# Editing a nanobody against an elongation factor-like protein

The target is a translation elongation factor-like protein from a Chloroflexota bacterium, or possibly one domain of it. The site is a surface made mostly of beta strands, where tyrosines and aliphatic side chains lie among several glutamates.

Target sequence: MEEELQYVGVVTRFFTRISVAVVMLEDELYLDDWVLIYGPQTNVEQQVTSIQVNHQAIDKGEPGEEIAIKVDELVREGDEVYLILAEA

Starting nanobody: DVQLQASGGGSVQAGGSLRLSCVASQNVSSFPLLGWYRQVPGSQRERVALIIRSRIFYAGSVEGRFTISRDNAKNSIYLQMNNLKPEDSAVYYCRAEQSSDYWGQGTQVTVSS

Folding the sequences together gives this model.
């Protein structure tokens, strides 16, 4: 089964010490969604286990928000974030 | 250095079909990103259909109508465009990205009502 992608945003900042990426969203992103974070040197596939806005944990990011997500590996400014959709 | 050559554009009536081809000068089967973008004059280039690490992205406006595919033996990437609409008129560019970013020269698609 091929998995389809939905574009949801771009990494605008990465905080190395706490492994947090700031993502400017263009589409919704929910806690527990699976994402691909892709760039020339970045290939991270992970579940979204934490979303924060203004230092508060939330269950959903909205288009137009900058959200903070915990990432499993190093990511870089300009990396694109795709939602991995399950399909038949 | 990779060179990409796009072809298959043209003029077609609304509801028609076109098949775009992009031939690479070398093997691109291992490249993390392959696919198609389009641009209307005065606008930013937009994603149309991409193969990223063996997963497929389609823009919402083309989903169900366009199909991206590739033939690794021919170093080629294709875009089958069905049920074309005037809004699909644009210059279509193929892209291949690995450590460097490579773009085709573009092929014009014009859909008339």
């Amino acid at each position: 089964m091929e998995e389809e992608l939905q574009y949801v945003g771009v990494v605008t900042r990465f905080f190395t010490r706490i492994s947090v990426a700031v993502v400017m969203l263009e589409d919704e992103l929910y806690l527990d969604d699976w994402v691909l974070i892709y760039g020339p040197q970045t290939n991270v596939e992970q579940q979204v286990t934490s979303i924060q806005v203004n230092h508060q944990a939330i269950d959903k990011g909205e288009p137009g928000e900058e959200i903070a997500i915990k990432v499993d590996e190093l990511v870089r400014e300009g990396d694109e974030v795709y939602l991995i959709l399950a399909e038949a | 250095d990779v060179q990409l050559q796009a072809s298959g554009g043209g003029s077609v009536q609304a509801g028609g079909s076109l098949r775009l081809s992009c031939v690479a000068s070398q093997n691109v089967s291992s490249f993390p990103l392959l696919g198609w973008y389009r641009q209307v004059p005065g606008s930013q280039r937009e994603r149309v259909a991409l193969i990223i690490r063996s997963r497929i992205f389609y823009a919402g406006s083309v989903e169900g109508r366009f199909t991206i595919s590739r033939d690794n033996a021919k170093n080629s990437i294709y875009l089958q465009m069905n049920n074309l609409k005037p809004e699909d008129s644009a210059v279509y560019y193929c892209r291949a990205e690995q450590s460097s970013d490579y773009w085709g020269q573009g092929t014009q698609v014009t859909v008339s009502s």

Numbering runs sequentially along each chain, with no antibody scheme applied. The nanobody's CDR2 supplies much of the starting interface: I52 and F57 rest on target leucines and tyrosines, R55 pairs with target glutamates, and I56 bonds to the backbone of a target strand.

Every structure and outcome here comes from comparing computer predictions, and none is measured. Each candidate is made from the best design so far, the incumbent, and judged against it.

## Candidate 1: R53->H/I56->K

According to the prediction, the R53->H/I56->K variant binds the target worse than the incumbent. In the starting CDR2, R53 lies against target N43, while I56 makes backbone hydrogen bonds with target E3 and L5. Lysine could in principle keep those bonds, but the variant cannot be placed reliably on the target, so the cause of the loss stays open.

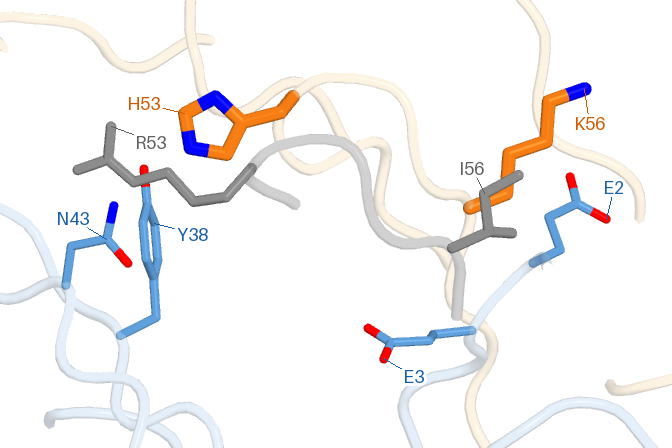
Binder edits R53->H and I56->K, with old side chains in gray, new ones in orange, and target E2, E3, Y38 and N43 in blue. Dashes in these pictures mark polar contacts in a single prediction; the discussion ignores those that don't recur across predictions.

## Candidate 2: I52->T/E97->P

The predicted outcome of I52->T/E97->P is a large loss of binding. Binder I52 sits among target L5, L36, Y38 and Y82, and E97 in CDR3 hydrogen bonds to that same Y38. Threonine is smaller and more polar than isoleucine, and proline has no side chain group to accept the bond. Either edit could hurt, though there is no dependable structure to check.

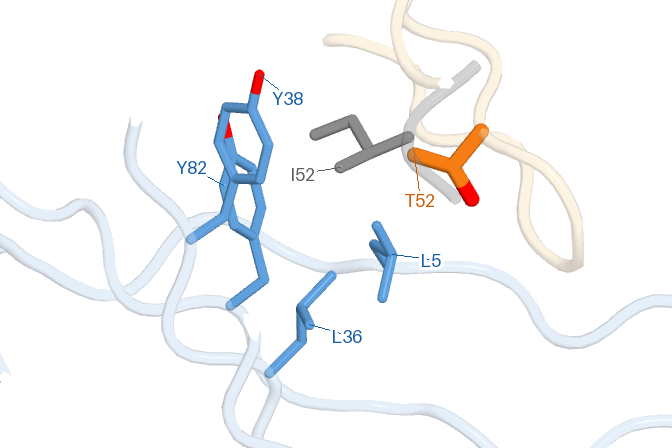
Binder edit I52->T, laid onto the incumbent's pose beside target L5, L36, Y38 and Y82.

## Candidate 3: I52->P/R55->K

Quick pass on I52->P/R55->K: it seems to hurt predicted binding badly. Binder R55 lies along target E3, L5 and I84 and forms salt bridges with E3 and E45. Lysine keeps the charge, whereas proline at 52 replaces a well-packed side chain and constrains the backbone. That makes proline the likelier culprit, but the variant's position is too uncertain to tell.

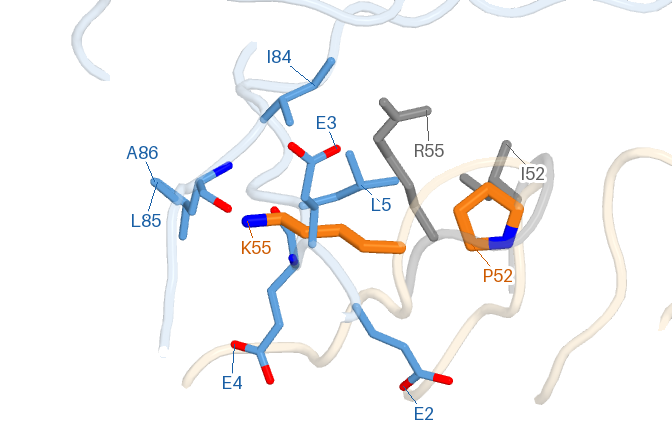
Binder edits I52->P and R55->K, overlaid on the incumbent's pose near target E3, E4, L5 and I84.

## Candidate 4: L33->I/R53->P

The L33->I/R53->P variant is predicted to bind far worse than the incumbent. Before the edits, L33 in CDR1 touches target Y38 and binder R53 touches target N43. No trustworthy pose emerges afterward. Isoleucine's branching may fit the tyrosine poorly, or proline may distort CDR2.

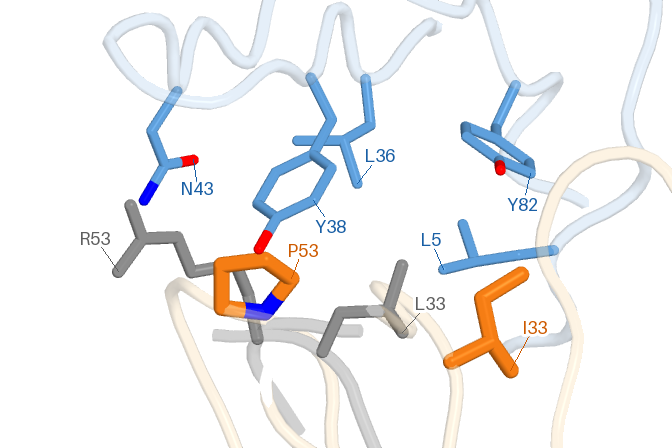
Binder edits L33->I and R53->P with target L5, L36, Y38, N43 and Y82.

## Candidate 5: R53->N/R55->F

The computed outcome of R53->N/R55->F is a large gain in binding. Binder N53 makes a hydrogen bond to target N43, which the arginine only leans on. Binder F55 gives up the salt bridges and lies against target E3, L5, E45 and I84.

A plausible reading is that target L5 and I84 make this spot more hydrophobic than the surrounding acids suggest, so a ring suits it. The new hydrogen bond may matter as well, and the credit cannot be divided. Both edits carry forward.

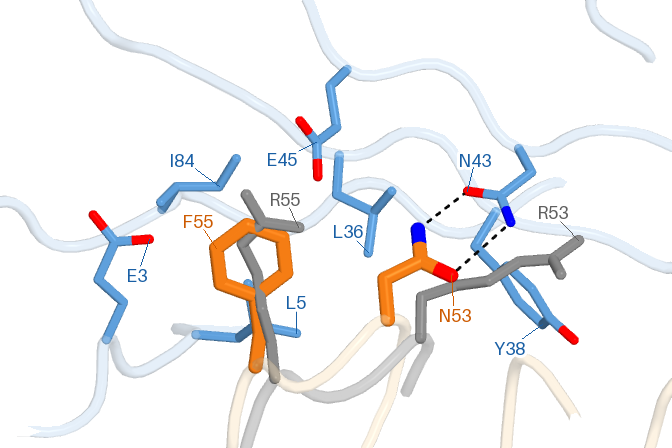
Binder edits R53->N and R55->F with target E3, L5, N43, E45 and I84.

## Candidate 6: I52->V/N53->L/F55->W

At a glance, I52->V/N53->L/F55->W seems to weaken modelled binding sharply. Valine offers less surface to target L5, L36, Y38 and Y82, leucine's side chain cannot hydrogen bond to target N43, and tryptophan needs more room beside target I84. With no reliable pose for the variant, all three remain suspects.

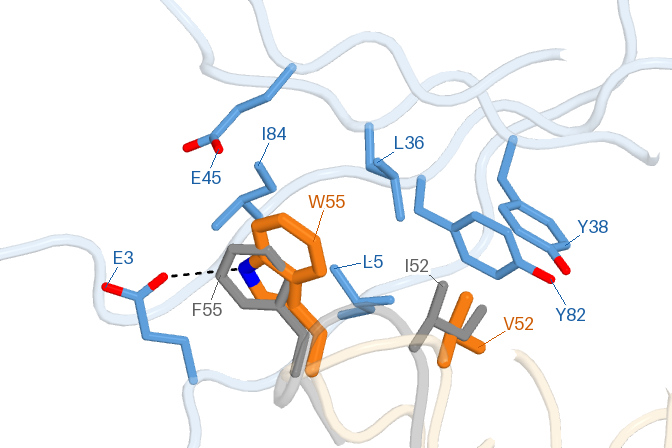
Binder edits I52->V and F55->W among target L5, L36, Y38, Y82 and I84.

## Candidate 7: I56->T/S99->G

According to the prediction, I56->T/S99->G binds about as well as the incumbent. Binder T56 loses isoleucine's contact with target E2 but keeps the backbone bonds to E3 and L5, which may be why the swap is tolerated. In CDR3, G99 grazes target P40, where serine has no lasting contact. The incumbent stays.

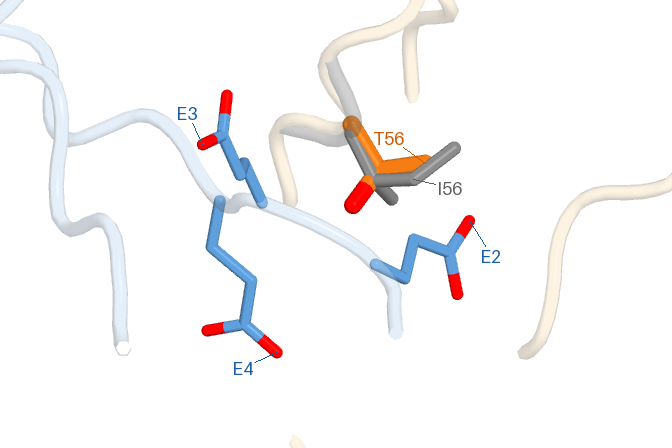
Binder edit I56->T beside target E2, E3 and E4.

## Candidate 8: S54->R/F57->Y/S99->G

The expected outcome of S54->R/F57->Y/S99->G is a gain in binding. Binder S54 has no consistent partner, but R54 forms salt bridges with target E3 and E45. Binder Y57 keeps phenylalanine's contacts with target L5, Y7 and Y82, and G99 again brushes target P40.

CDR2 now has both the charge pairing once supplied by R55 and the ring that replaces it. That is a likely source of the gain, although R54 is not tested alone. All three edits join the incumbent.

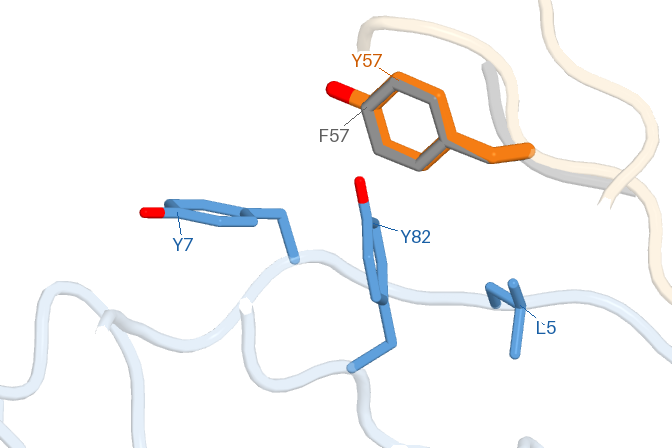
Binder edit F57->Y with target L5, Y7 and Y82.

## Candidate 9: R54->P/F55->W/G99->K

Quick pass on R54->P/F55->W/G99->K: predicted binding seems to suffer greatly. Proline removes the salt bridges to target E3 and E45, K99 loses the light touch on target P40, and the unedited binder N53 loses its bond to target N43. Binder W55 does add a hydrogen bond to target E3 and a contact with L36, but these apparently cannot offset the losses around it.

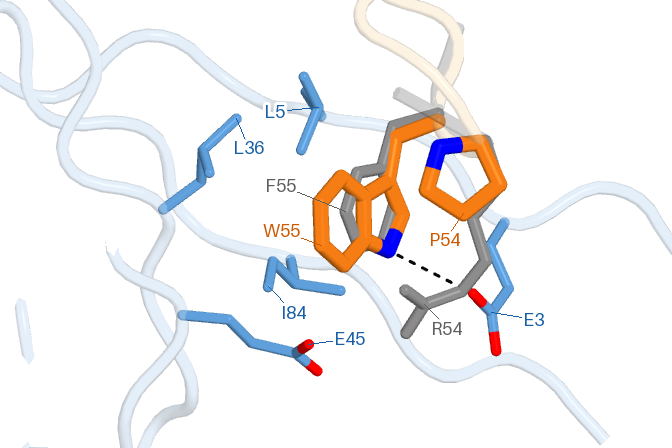
Binder edits R54->P and F55->W with target E3, L5, L36, E45 and I84.

## Candidate 10: N53->R/Y57->I

The prediction has N53->R/Y57->I binding far worse than the incumbent. Restoring arginine at 53 turns the hydrogen bond with target N43 back into simple contact. Binder I57 still meets target L5, Y7 and Y82 and adds Q6, but offers the tyrosines no flat ring. Binder I52 also loses touch with target L5 and L36, suggesting that the disturbance spreads through CDR2.

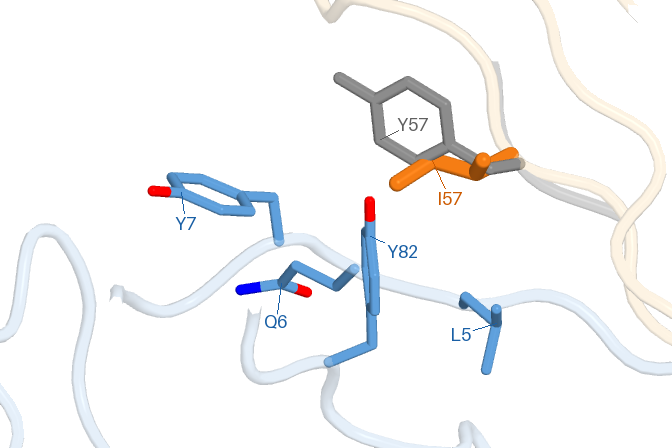
Binder edit Y57->I with target L5, Q6, Y7 and Y82.

## Candidate 11: L33->F/R54->S/F55->M

The modelled outcome of L33->F/R54->S/F55->M is a loss of binding. Binder F33 stays on target Y38, M55 keeps the same partners as phenylalanine, and N53 gains a hydrogen bond to target E45. The clearest casualty is the pairing of binder R54 with target E3 and E45, which a short, neutral serine cannot replace. The other two edits may contribute too.

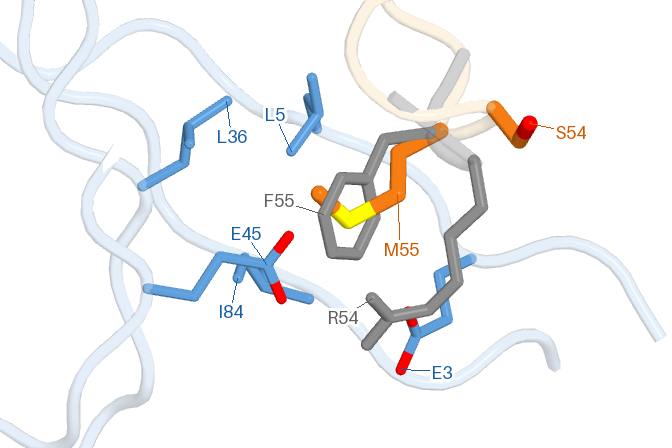
Binder edits R54->S and F55->M with target E3, L5, L36, E45 and I84.

## Candidate 12: L50->I/N53->Y/E97->D

In brief, L50->I/N53->Y/E97->D seems to cut predicted binding steeply. Position 50 in CDR2 only skims target Y82 with either residue. Binder Y53 keeps a hydrogen bond to target N43 and presses against Y38 and N43, while binder D97 still bonds to Y38 but no longer rests on it.

Elsewhere, binder I52 loses target L5, while binder F55 and I56 pick up target L36 and E4, respectively. The bulky tyrosine may be shifting CDR2, but the contacts do not clearly explain so large a drop.

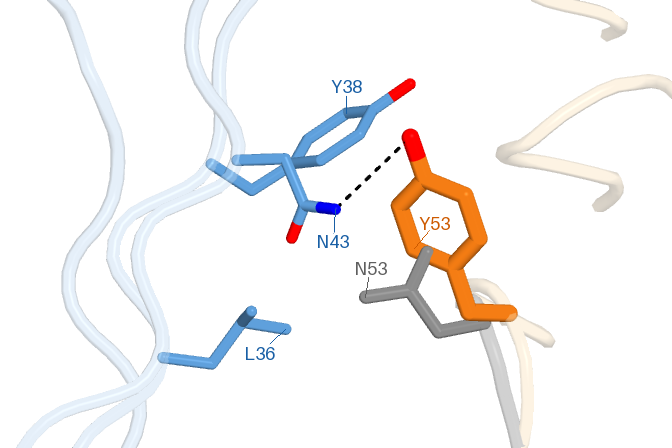
Binder edit N53->Y beside target L36, Y38 and N43.

## Candidate 13: R54->N/Y57->P

According to the prediction, the R54->N/Y57->P variant binds far worse than the incumbent. Its placement is uncertain, so only the old contacts offer guidance. Asparagine lacks the charge that pairs with target E3 and E45. Proline removes the ring lying on target L5, Y7 and Y82, and may upset the backbone pairing of neighboring binder I56.

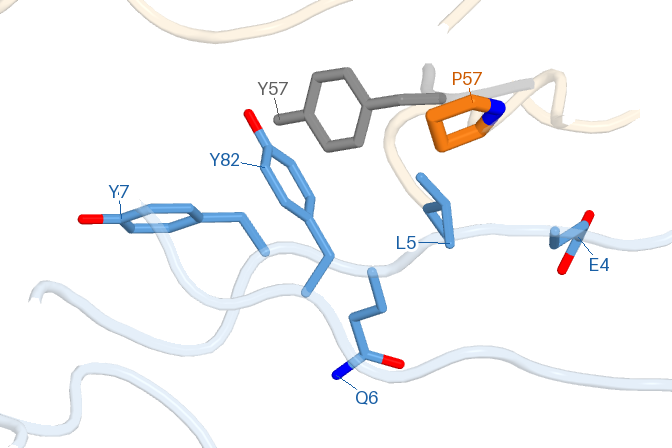
Binder edit Y57->P with target E4, L5, Q6, Y7 and Y82.

## Candidate 14: R54->S/Y57->I

The predicted result of R54->S/Y57->I is a large loss of binding. Binder S54 makes only faint contact with target E2 and E3 in place of the salt bridges. Binder I57 again meets target L5, Q6, Y7 and Y82, and framework R47 loses a hydrogen bond to that Y82. Both candidates carrying I57 fare very poorly, hinting that shape matters here, though each also gives up a polar interaction at its other edit.

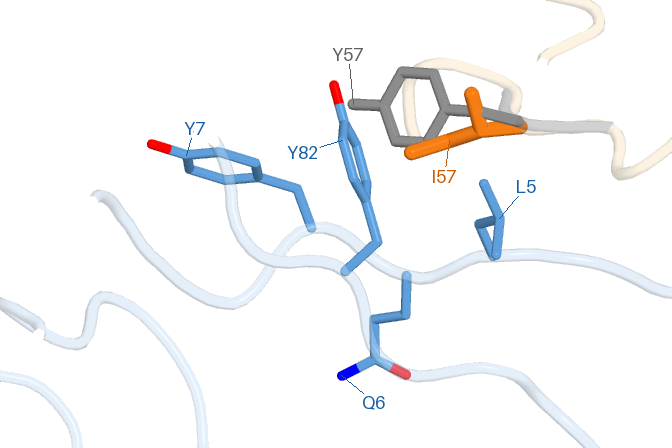
Binder edit Y57->I beside target L5, Q6, Y7 and Y82.

## Candidate 15: E97->D/S100->P

Quick pass on E97->D/S100->P: it seems to help predicted binding. Binder D97 both bonds to and rests on target Y38, as glutamate does, and position 100 has no stable target contact before or after. The contacts therefore do not explain the gain. A shorter acid and a rigid proline might steady CDR3, and the result suggests that D97 alone does not account for candidate 12's loss. Both edits are kept.

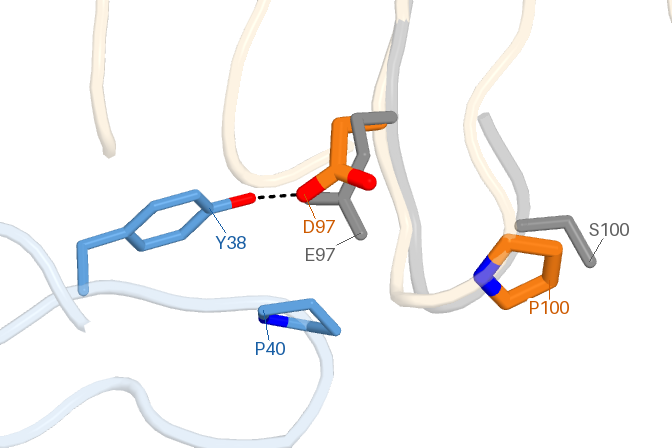
Binder edits E97->D and S100->P with target Y38 and P40.

## Candidate 16: S30->R/Y57->S/G99->N

The S30->R/Y57->S/G99->N variant is expected to bind worse than the incumbent. Position 30 in CDR1 has no regular partner either way, and N99 only brushes target P40 and Q41. Binder S57 gains a hydrogen bond to the backbone of target L5 and still touches L5 and Y82, but loses Y7. The missing ring is the most plausible cause.

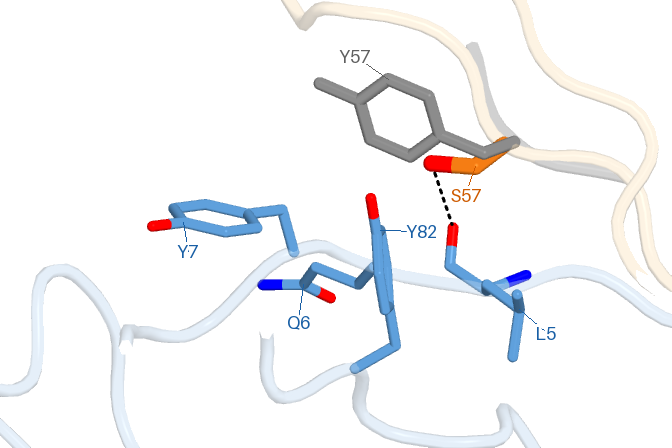
Binder edit Y57->S with target L5, Q6, Y7 and Y82.

## What this target wants from a binder

The best design is candidate 15, which carries R53->N/S54->R/R55->F/F57->Y/E97->D/S99->G/S100->P. It is predicted to bind far better than the start, and its interface is modelled with confidence.

Final nanobody: DVQLQASGGGSVQAGGSLRLSCVASQNVSSFPLLGWYRQVPGSQRERVALIINRFIYYAGSVEGRFTISRDNAKNSIYLQMNNLKPEDSAVYYCRADQGPDYWGQGTQVTVSS

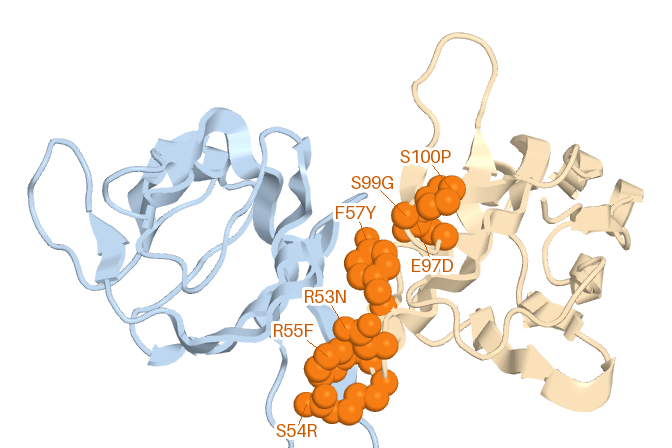
The final complex, with the target in pale blue, the binder in pale orange, and side chains that differ from the start as orange spheres.

The predictions favor a CDR2 that serves both the hydrophobic and the acidic parts of the site. That means isoleucine at 52 against target L5, L36, Y38 and Y82, a compact asparagine at 53 bonding to target N43, and arginine at 54 for target E3 and E45. They also favor phenylalanine at 55 over target L5 and I84, and an aromatic ring at 57 against target Y7 and Y82. Position 56 works through its backbone and appears to accept isoleucine or threonine.

Around that core, binder P32, L33 and an acid at 97 engage target Y38, while framework R47 touches target Y7 and Y82 and pairs with E80.

The predictions disfavor designs that put proline in CDR2, shrink I52, enlarge N53, remove the charge at 54, place tryptophan at 55 or drop the ring at 57. Because every candidate combines edits, these preferences are inferred from patterns across the variants.